Designing a minibinder against a Pseudomonas uracil DNA glycosylase superfamily protein

Target sequence: MDKQGILAVAQNSLSELMSLPGGTLYSSYNTLRPGDVYFLGYNPGGEGPDGPTVADRLEALPSKTCNDFTDLEWTTAAGRSPLQLRVKWLLDSLGYRVEDVCSSNLIFAQSRDAKGVPEHYADVCWPVHEAILALVNPKLILCCGNSQVSSFGYLQRKFDGEIQYSPKGVALHGGWAIKAFRTELNGQPVLVVGFPHLSRYNPIGKPQIIEWIKQGGGKN

Starting binder, the first reference: KKLTEKDYEQLYNMFKEMAEKAELMEEGKATKETKEEYEEVMDEFEAKILEVDDESLEKLWDMLDGV

Computed backbone of the complex, before any changes:
């Protein structure tokens, strides 16, 4: 699998979504390469029906040099939203620069909330993620959102993962657990970690989260 | 959405239930039913909290501190 192969898969698989407002990668085109981590949200948030379509975003993807977590103004200044800061902190604490990590959403179609996207769009988009995973070949997938309607929820059902829950002392808002499961992709062990949605859940300053992930989540 | 006092009470009670079930899971005392109930409450809690405005969210987290 190479970058051109991924673009070809997207052109073939995403026909239903092409005219809808949407996104592709949060990260640069050059993050479509072998790497340890794949970061996965659920769907792009965003504004109004007049934004770029999935088709527009796919056409622009080979020219994308920016990283949305550092370079876009989602609130007051570029990279200063709570979600942007939390993603950067998480990756940095795990030993990765956000600029080097391939990052995307499970569903490329834009919606203000998860209720606004048909669930079957995940299945439409999945061949693209399968192609990305074949190239990136990560050992760690980090999901933003871990409810049943989330990227983590989809991957858990897709791989029939056995959910491990973080202990209360690991997640300082302790009732809202971090989740993980182990699986195998392309002959490699992979840890899939699901956070409560990082727009609302603040992991910053909680090193026990990082230790739990580095130890492989839970026992299994 | 700006939260009312009733909304704060509802979310507090949901989070308290989550915290109690999470503690049972940590102690190895959770049944399959306990885990399923946790998932249901957590999904509902997340769905509600995603609609909350920033000011209300900050106040909510202050109320949940230590729960």
């Amino acid at each position: 699998m190479d970058k051109q192969g991924i673009l070809a898969v997207a052109q073939n698989s995403l026909s239903e979504l092409m005219s809808l407002p949407g996104g592709t990668l949060y990260s640069s085109y050059n993050t479509l390469r072998p790497g340890d981590v794949y970061f996965l949200g659920y769907n792009p948030g965003g504004e109004g029906p007049d934004g770029p379509t999935v088709a527009d975003r796919l056409e622009a993807l080979p020219s994308k040099t920016c990283n949305d977590f550092t370079d876009l103004e989602w609130t007051t200044a570029a990279g200063r939203s709570p979600l942007q800061l939390r993603v950067k902190w998480l990756l940095d604490s795990l030993g990765y620069r956000v600029e080097d990590v391939c990052s995307s959403n499970l569903i490329f179609a834009q919606s203000r909330d998860a209720k606004g996207v048909p669930e079957h769009y995940a299945d439409v988009c999945w061949p693209v993620h399968e192609a990305i995973l074949a190239l990136v070949n990560p050992k760690l997938i980090l999901c933003c959102g871990n409810s049943q309607v989330s990227s983590f929820g989809y991957l858990q059902r897709k791989f029939d993962g056995e959910i491990q829950y973080s202990p209360k002392g690991v997640a300082l808002h302790g009732g809202w657990a971090i989740k993980a499961f182990r699986t195998e992709l392309n002959g490699q062990p992979v840890l899939v970690v699901g956070f409560p949605h990082l727009s609302r859940y603040n992991p910053i300053g909680k090193p026990q989260i990082i230790e739990w992930i580095k130890q492989g989540g839970g026992k299994n | 959405k700006k939260l009312t006092e009733k909304d704060y009470e509802q979310l507090y009670n949901m989070f308290k239930e989550m915290a109690e079930k999470a503690e049972l899971m940590e102690e190895g005392k959770a049944t399959k039913e306990t885990k399923e109930e946790y998932e249901e409450v957590m999904d509902e809690f997340e769905a509600k909290i995603l609609e909350v405005d920033d000011e209300s969210l900050e106040k909510l987290w202050d109320m949940l501190d230590g729960v």

Nothing here was measured in an experiment: all structures and binding effects are computational predictions.

1. The predicted outcome for Glu26→Ile + Tyr38→Val, compared with the reference, is a loss. Binder Glu26 hydrogen-bonds to the target backbone at Lys168, while binder Tyr38 bonds to it at Gly175 and Ala177 and rests against target Tyr165. Neither new side chain can hydrogen-bond, which may explain why the variant has no reliable modelled placement. The starting design stays.

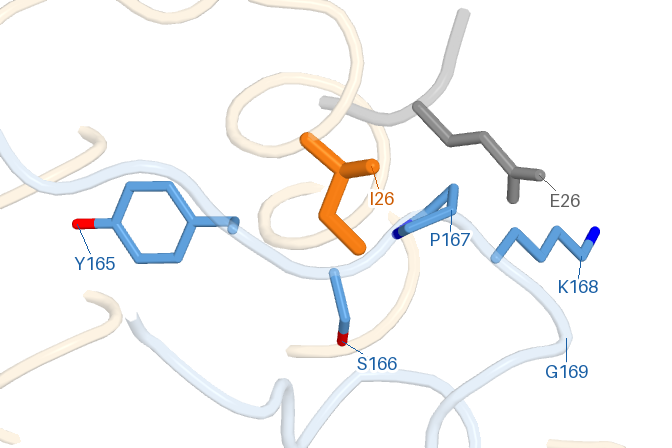
Glu26→Ile near target Pro167 and Lys168, with the old side chain gray, the new one orange and target residues blue. These views use one predicted model apiece and draw its polar contacts as dashes; the text goes by what most predictions agree on, which may be fewer bonds.

2. Phe15→Val + Met18→Asn + Phe45→Trp is predicted to make the binder much looser than the reference. The three original side chains together cover target His173, Gly175 and Trp176. The model cannot dock the variant with confidence, so the explanation is an inference: shrinking two and enlarging the third probably spoils a fitted nonpolar surface.

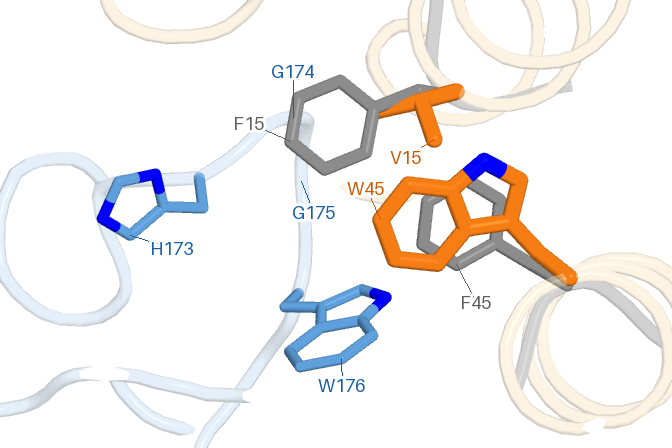
Phe15→Val and Phe45→Trp beside target His173, Gly175 and Trp176.

3. Asp43→Glu + Glu46→Lys lowers computed affinity sharply. In the reference's second helix, Asp43 hydrogen-bonds to target Gln148, and Glu46 to target Ser147. Lengthening one acid and reversing the other's charge could each upset these polar contacts, but no dependable complex emerges to show how.

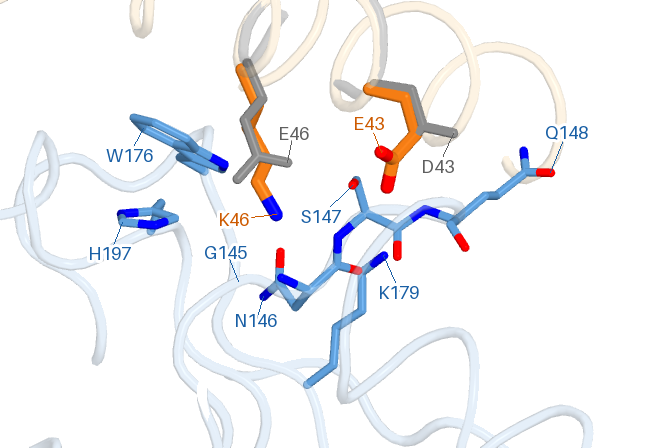
Asp43→Glu and Glu46→Lys, laid onto the earlier design's pose, near target Ser147, Gln148 and His197.

4. Swapping in Trp61→Ser is expected to leave a weaker binder. From the third helix, Trp61 lies against target His173 and Trp176 and hydrogen-bonds to the backbone of target Arg200. The variant's position is uncertain, but this lone substitution suggests that a small hydroxyl cannot replace a broad ring system.

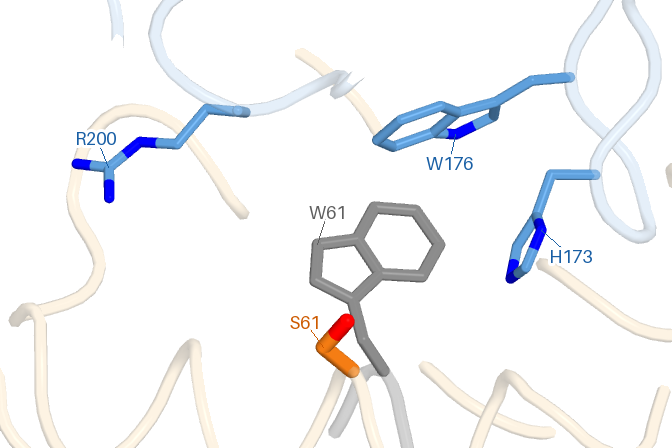
Trp61→Ser beside target His173, Trp176 and Arg200.

5. For Glu39→Leu + Ile49→Val + Leu50→Ile, predicted binding is far weaker than the reference's. Binder Glu39 hydrogen-bonds to target Tyr165 and forms a salt bridge with target Lys179, while binder Ile49 and Leu50 contact target Trp176, His197 and Arg200 between them. Losing the acid is the most drastic chemical change, though with three substitutions and no trustworthy docking it is only a suspect.

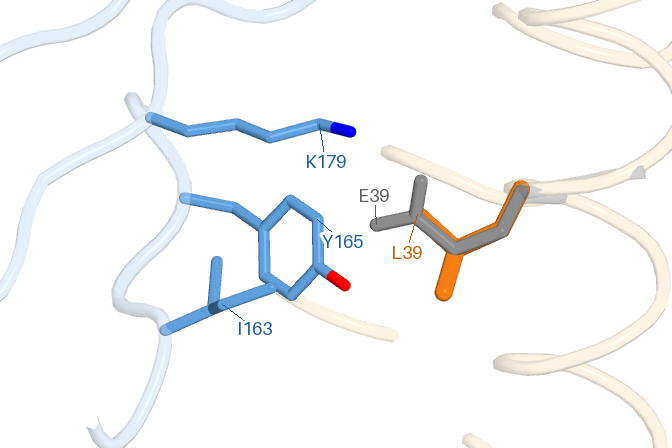
Glu39→Leu, laid onto the earlier design's pose, near target Ile163, Tyr165 and Lys179.

6. Computed for Glu46→Asp + Glu51→Gln: much weaker binding, with no settled binding geometry. Binder Glu51 has no persistent target contact, whereas Glu46 reaches target Ser147 and Trp176. Aspartate keeps the charge but is one carbon shorter, so reach may matter at position 46, although the pair is not separated.

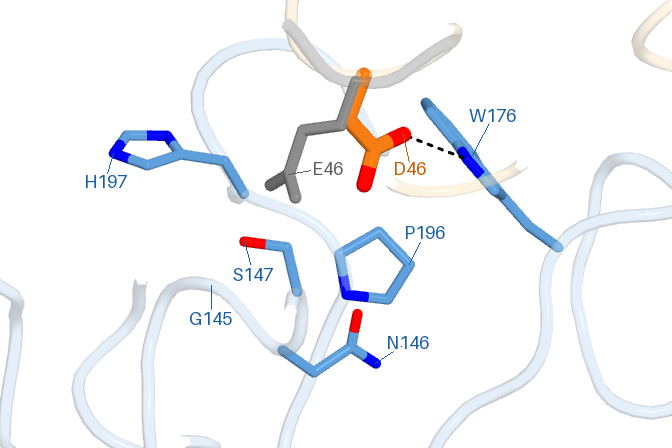
Glu46→Asp near target Ser147, Trp176 and His197.

7. The modelled outcome for Glu39→Trp is a large loss, and again the binder cannot be placed reliably. A bulky, neutral ring replaces the carboxylate that engages target Tyr165 and Lys179. Together with step 5, this suggests that the site favors an acid over a hydrophobic group.

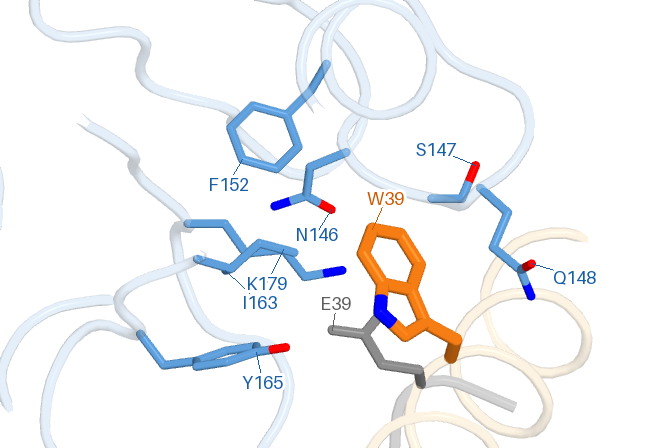
Glu39→Trp near target Gln148, Tyr165 and Lys179.

8. Leu57→Phe is predicted to make the binder much tighter than the reference. Both side chains sit against target Arg200, but an aromatic face may suit arginine's flat, positively charged end better. The gain comes even though binder Glu46 loses its hydrogen bond to target Ser147, and binder Leu50 its backbone bond to Arg200. This variant becomes the reference.

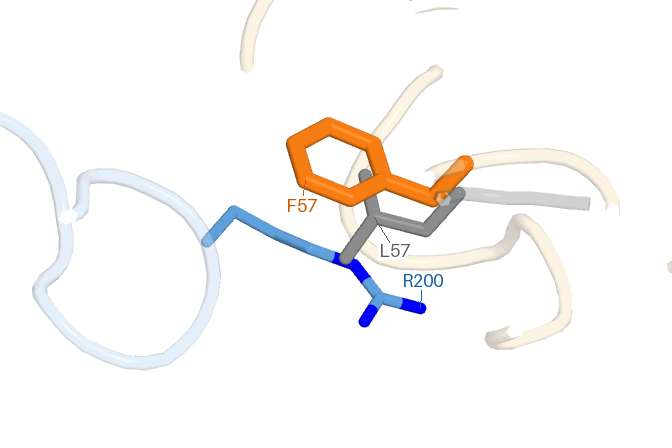
Leu57→Phe beside target Arg200.

9. Met25→Leu leaves computed affinity about where it is. Either side chain, projecting from the first helix, leans on target Tyr165, so a medium-sized nonpolar group appears sufficient. The reference keeps Met25.

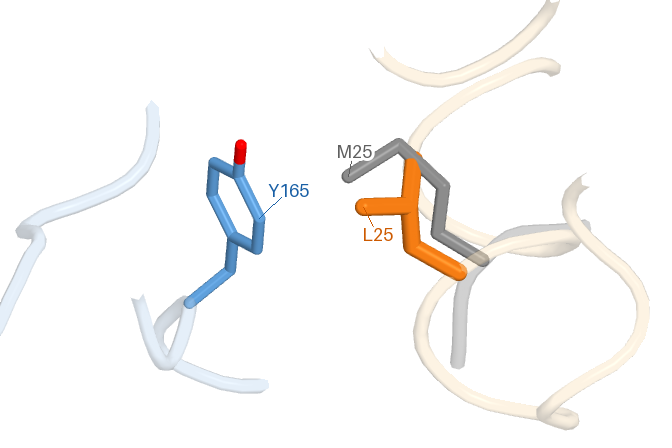
Met25→Leu beside target Tyr165.

10. Swapping in Glu26→Ser + Leu64→Ile + Asp65→Glu is expected to weaken binding. Binder Ser26 still touches target Pro167 but lacks the hydrogen bond to the target's Lys168 backbone. In the third helix, Ile64 loses a marginal contact with target His173, while Glu65 makes a fuller one. Binder Met42 also shifts from target Lys179 toward Ser147. These mixed changes single out no cause, and none is kept.

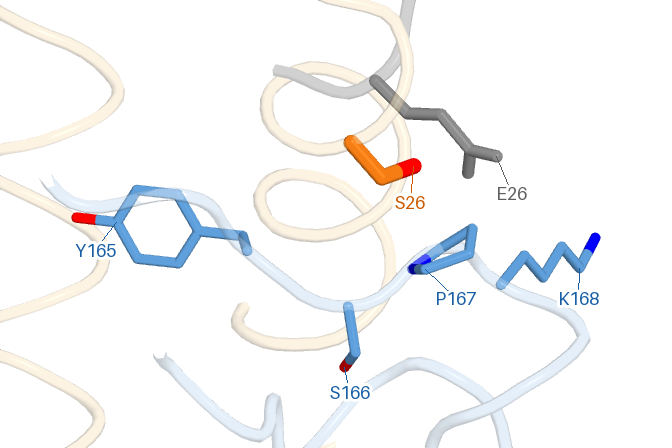
Glu26→Ser near target Pro167 and Lys168.

11. For Glu26→Ile + Leu50→Tyr + Trp61→Thr, modelled binding is weaker than the reference's. Binder Ile26 keeps the contact with target Pro167 but not the hydrogen bond, and binder Tyr50 leaves target His197 to graze Ser199 and Arg200. Trp61 spans target Leu172, His173 and Trp176 in the reference, whereas Thr61 only brushes His173. That agrees with step 4, though all three substitutions may contribute.

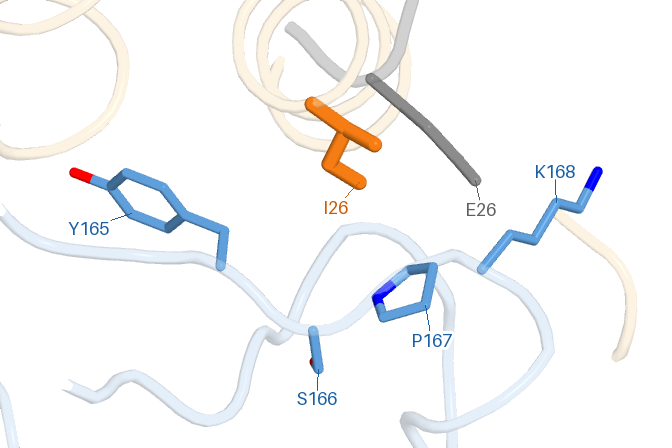
Glu26→Ile near target Tyr165, Pro167 and Lys168.

12. Computed for Phe45→Arg: weaker binding. Binder Phe45 rests on target Trp176, but the arginine finds no lasting partner. Binder Met18 also loses contact with target Gly175 and Trp176, which suggests that Phe45 supports a nonpolar cluster that a charged side chain disturbs.

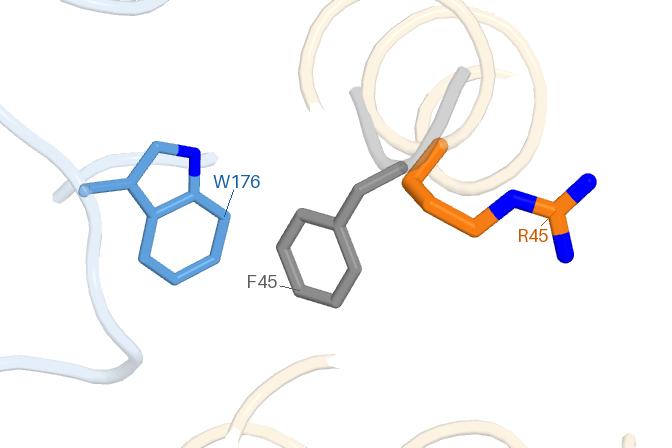
Phe45→Arg beside target Trp176.

13. The predicted outcome for Ala22→Pro + Glu39→Asp is a gain. Binder Ala22 only skims the target loop, whereas Pro22 sits against its Gly175 and Ala177. Binder Asp39, though shorter, preserves the hydrogen bond to target Tyr165 and the salt bridge to Lys179. Target Lys168 gains bonds to binder Glu20 and Glu23 while losing the one to Glu26, and binder Met18 loses its loop contacts. Better filling at position 22 is a plausible cause, but the credit cannot be divided. Both substitutions enter the reference.

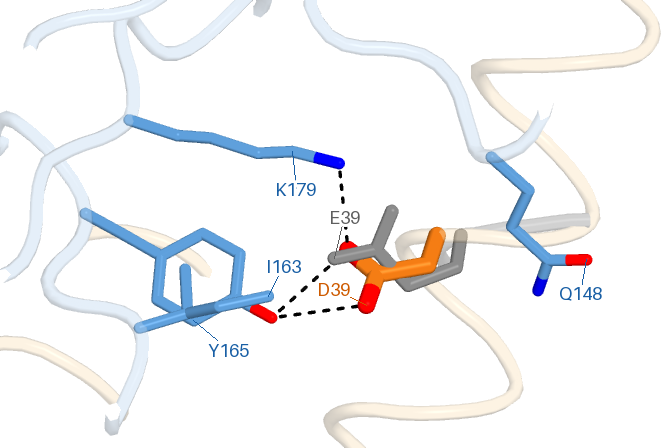
Glu39→Asp near target Gln148, Tyr165 and Lys179.

14. Ala19→Val is predicted to make the binder far looser than the reference. Valine makes fuller contact with target Gly175 than alanine does, but binder Phe15 and Pro22 lose their contacts with that glycine, and binder Glu20 loses its salt bridge to target Lys168. The branched side chain probably props the first helix away from the loop, so one added contact costs the neighbors theirs.

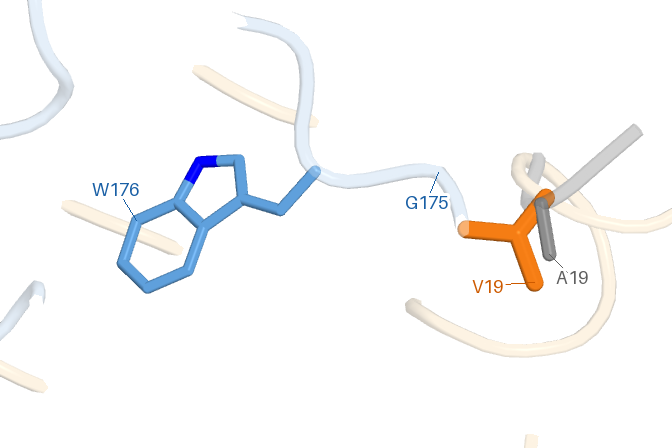
Ala19→Val beside target Gly175 and Trp176.

15. Phe15→Met + Pro22→Leu + Ile49→Val raises computed affinity. Binder Met15 retains the contacts with target His173, Gly175 and Trp176, and Val49 retains those with Trp176 and Arg200. Binder Leu22 keeps target Gly175 and Ala177 and also reaches Tyr165, and leucine generally suits a helix better than proline. Binder Met18 returns to the loop, although the bonds from Glu20 and Glu23 to target Lys168 are lost. The first helix may simply fit better, but no substitution is isolated. All three are carried forward.

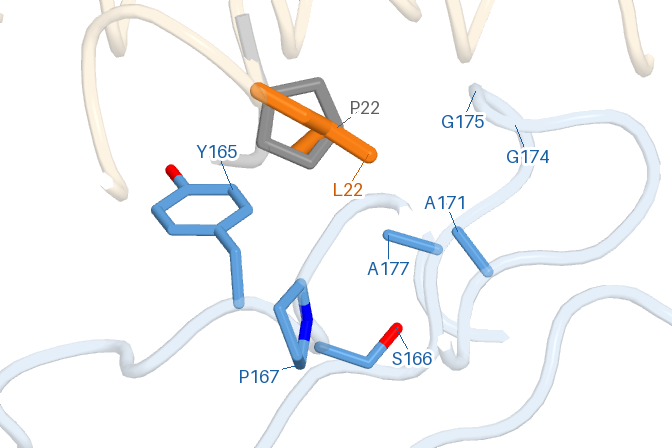
Pro22→Leu near target Tyr165, Gly175 and Ala177.

16. Swapping in Glu26→Val + Asp53→Ala + Phe57→Leu is expected to leave a much weaker binder, with no convincing docked structure. In the reference, Glu26 bonds to the target's Lys168 backbone, Asp53 grazes target Arg200, and Phe57 contacts target Trp176 and Arg200. Undoing step 8 probably contributes, but the starting design docks with Leu57, so that reversal may not be the whole explanation.

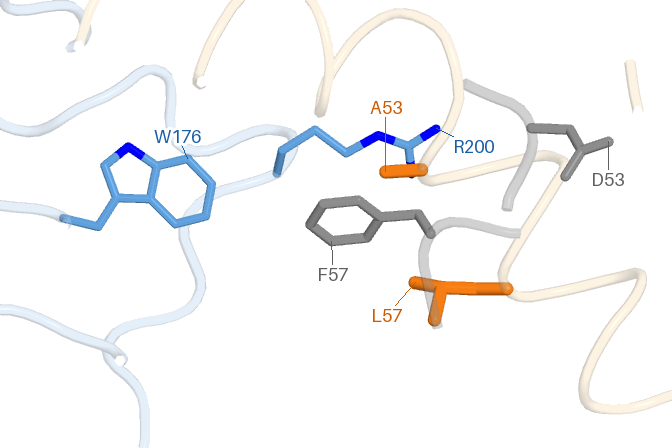
Phe57→Leu and Asp53→Ala, laid onto the earlier design's pose, near target Trp176 and Arg200.

17. For Asp53→Gln, predicted binding is on par with the reference's. This binder loop position sits at the edge of target Arg200 with either side chain, so its charge seems dispensable. Binder Asp43 gains a hydrogen bond to target Gln148, while Leu64 and Asp65 lose backbone bonds to target His173. Asp53 stays.

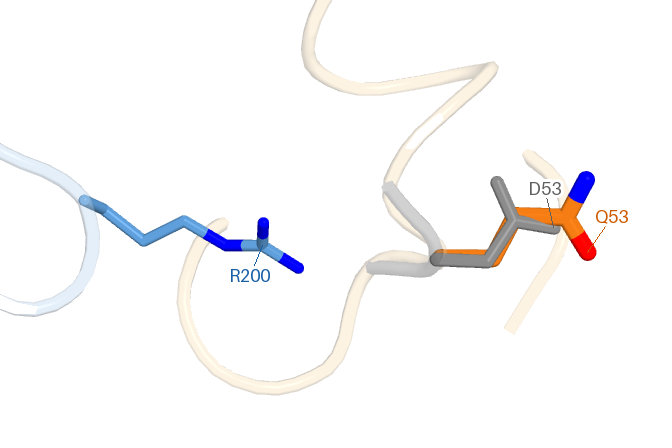
Asp53→Gln beside target Arg200.

18. Computed for Met15→Ala + Leu64→Tyr: weaker binding. Binder Met15 covers target His173, Gly175 and Trp176, whereas alanine just reaches Gly174. Binder Tyr64 still contacts His173, but the backbone hydrogen bonds to it from positions 64 and 65 disappear. Those also vanish in step 17 at little cost, which points tentatively to the lost bulk at position 15. The reference is unchanged.

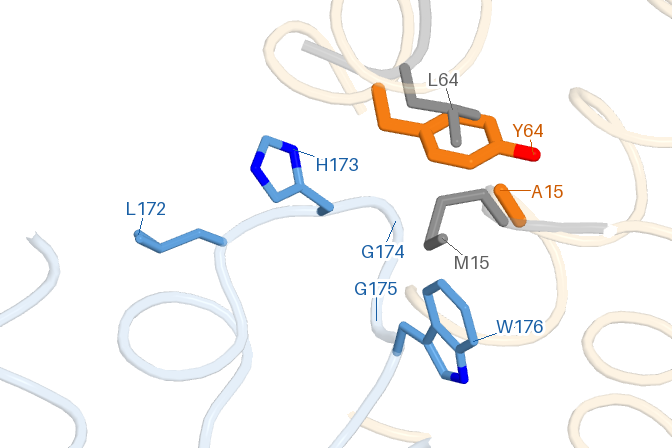
Met15→Ala and Leu64→Tyr near target His173, Gly174, Gly175 and Trp176.

The best design is the one from step 15, which differs from the start by Phe15→Met + Ala22→Leu + Glu39→Asp + Ile49→Val + Leu57→Phe. Its interface is modelled with confidence, and it is predicted to bind far better than the starting binder.

Final sequence: KKLTEKDYEQLYNMMKEMAEKLELMEEGKATKETKEEYDEVMDEFEAKVLEVDDESFEKLWDMLDGV

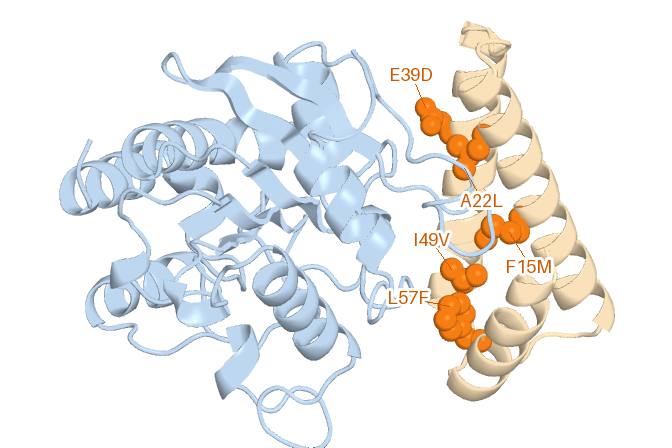
The whole final complex, with the target pale blue, the binder pale orange and side chains that differ from the start as orange spheres.

The predictions favor a fitted, largely nonpolar surface around the target loop from His173 to Ala177, especially Trp176. Binder Met15, Met18, Leu22, Met42, Phe45, Val49 and Trp61 supply it, with a small alanine at position 19 letting the first helix lie close. At target Arg200 they favor an aromatic ring at binder position 57, the clearest individual gain, alongside the salt bridge from Asp54 and backbone hydrogen bonds from positions 49 and 52.

The favored polar contacts include an acid at binder position 39 for target Tyr165 and Lys179. Binder Glu26, Tyr38, Asp43 and Glu46 all hydrogen-bond to the target backbone in the final model and look worth keeping, though each was changed only in combination. Positions 25 and 53 tolerate the modest substitutions tried.

The predictions argue against extra bulk at binder position 19, a hydrophobic replacement for the acid at 39, arginine at 45, and small side chains at 61 and probably 15.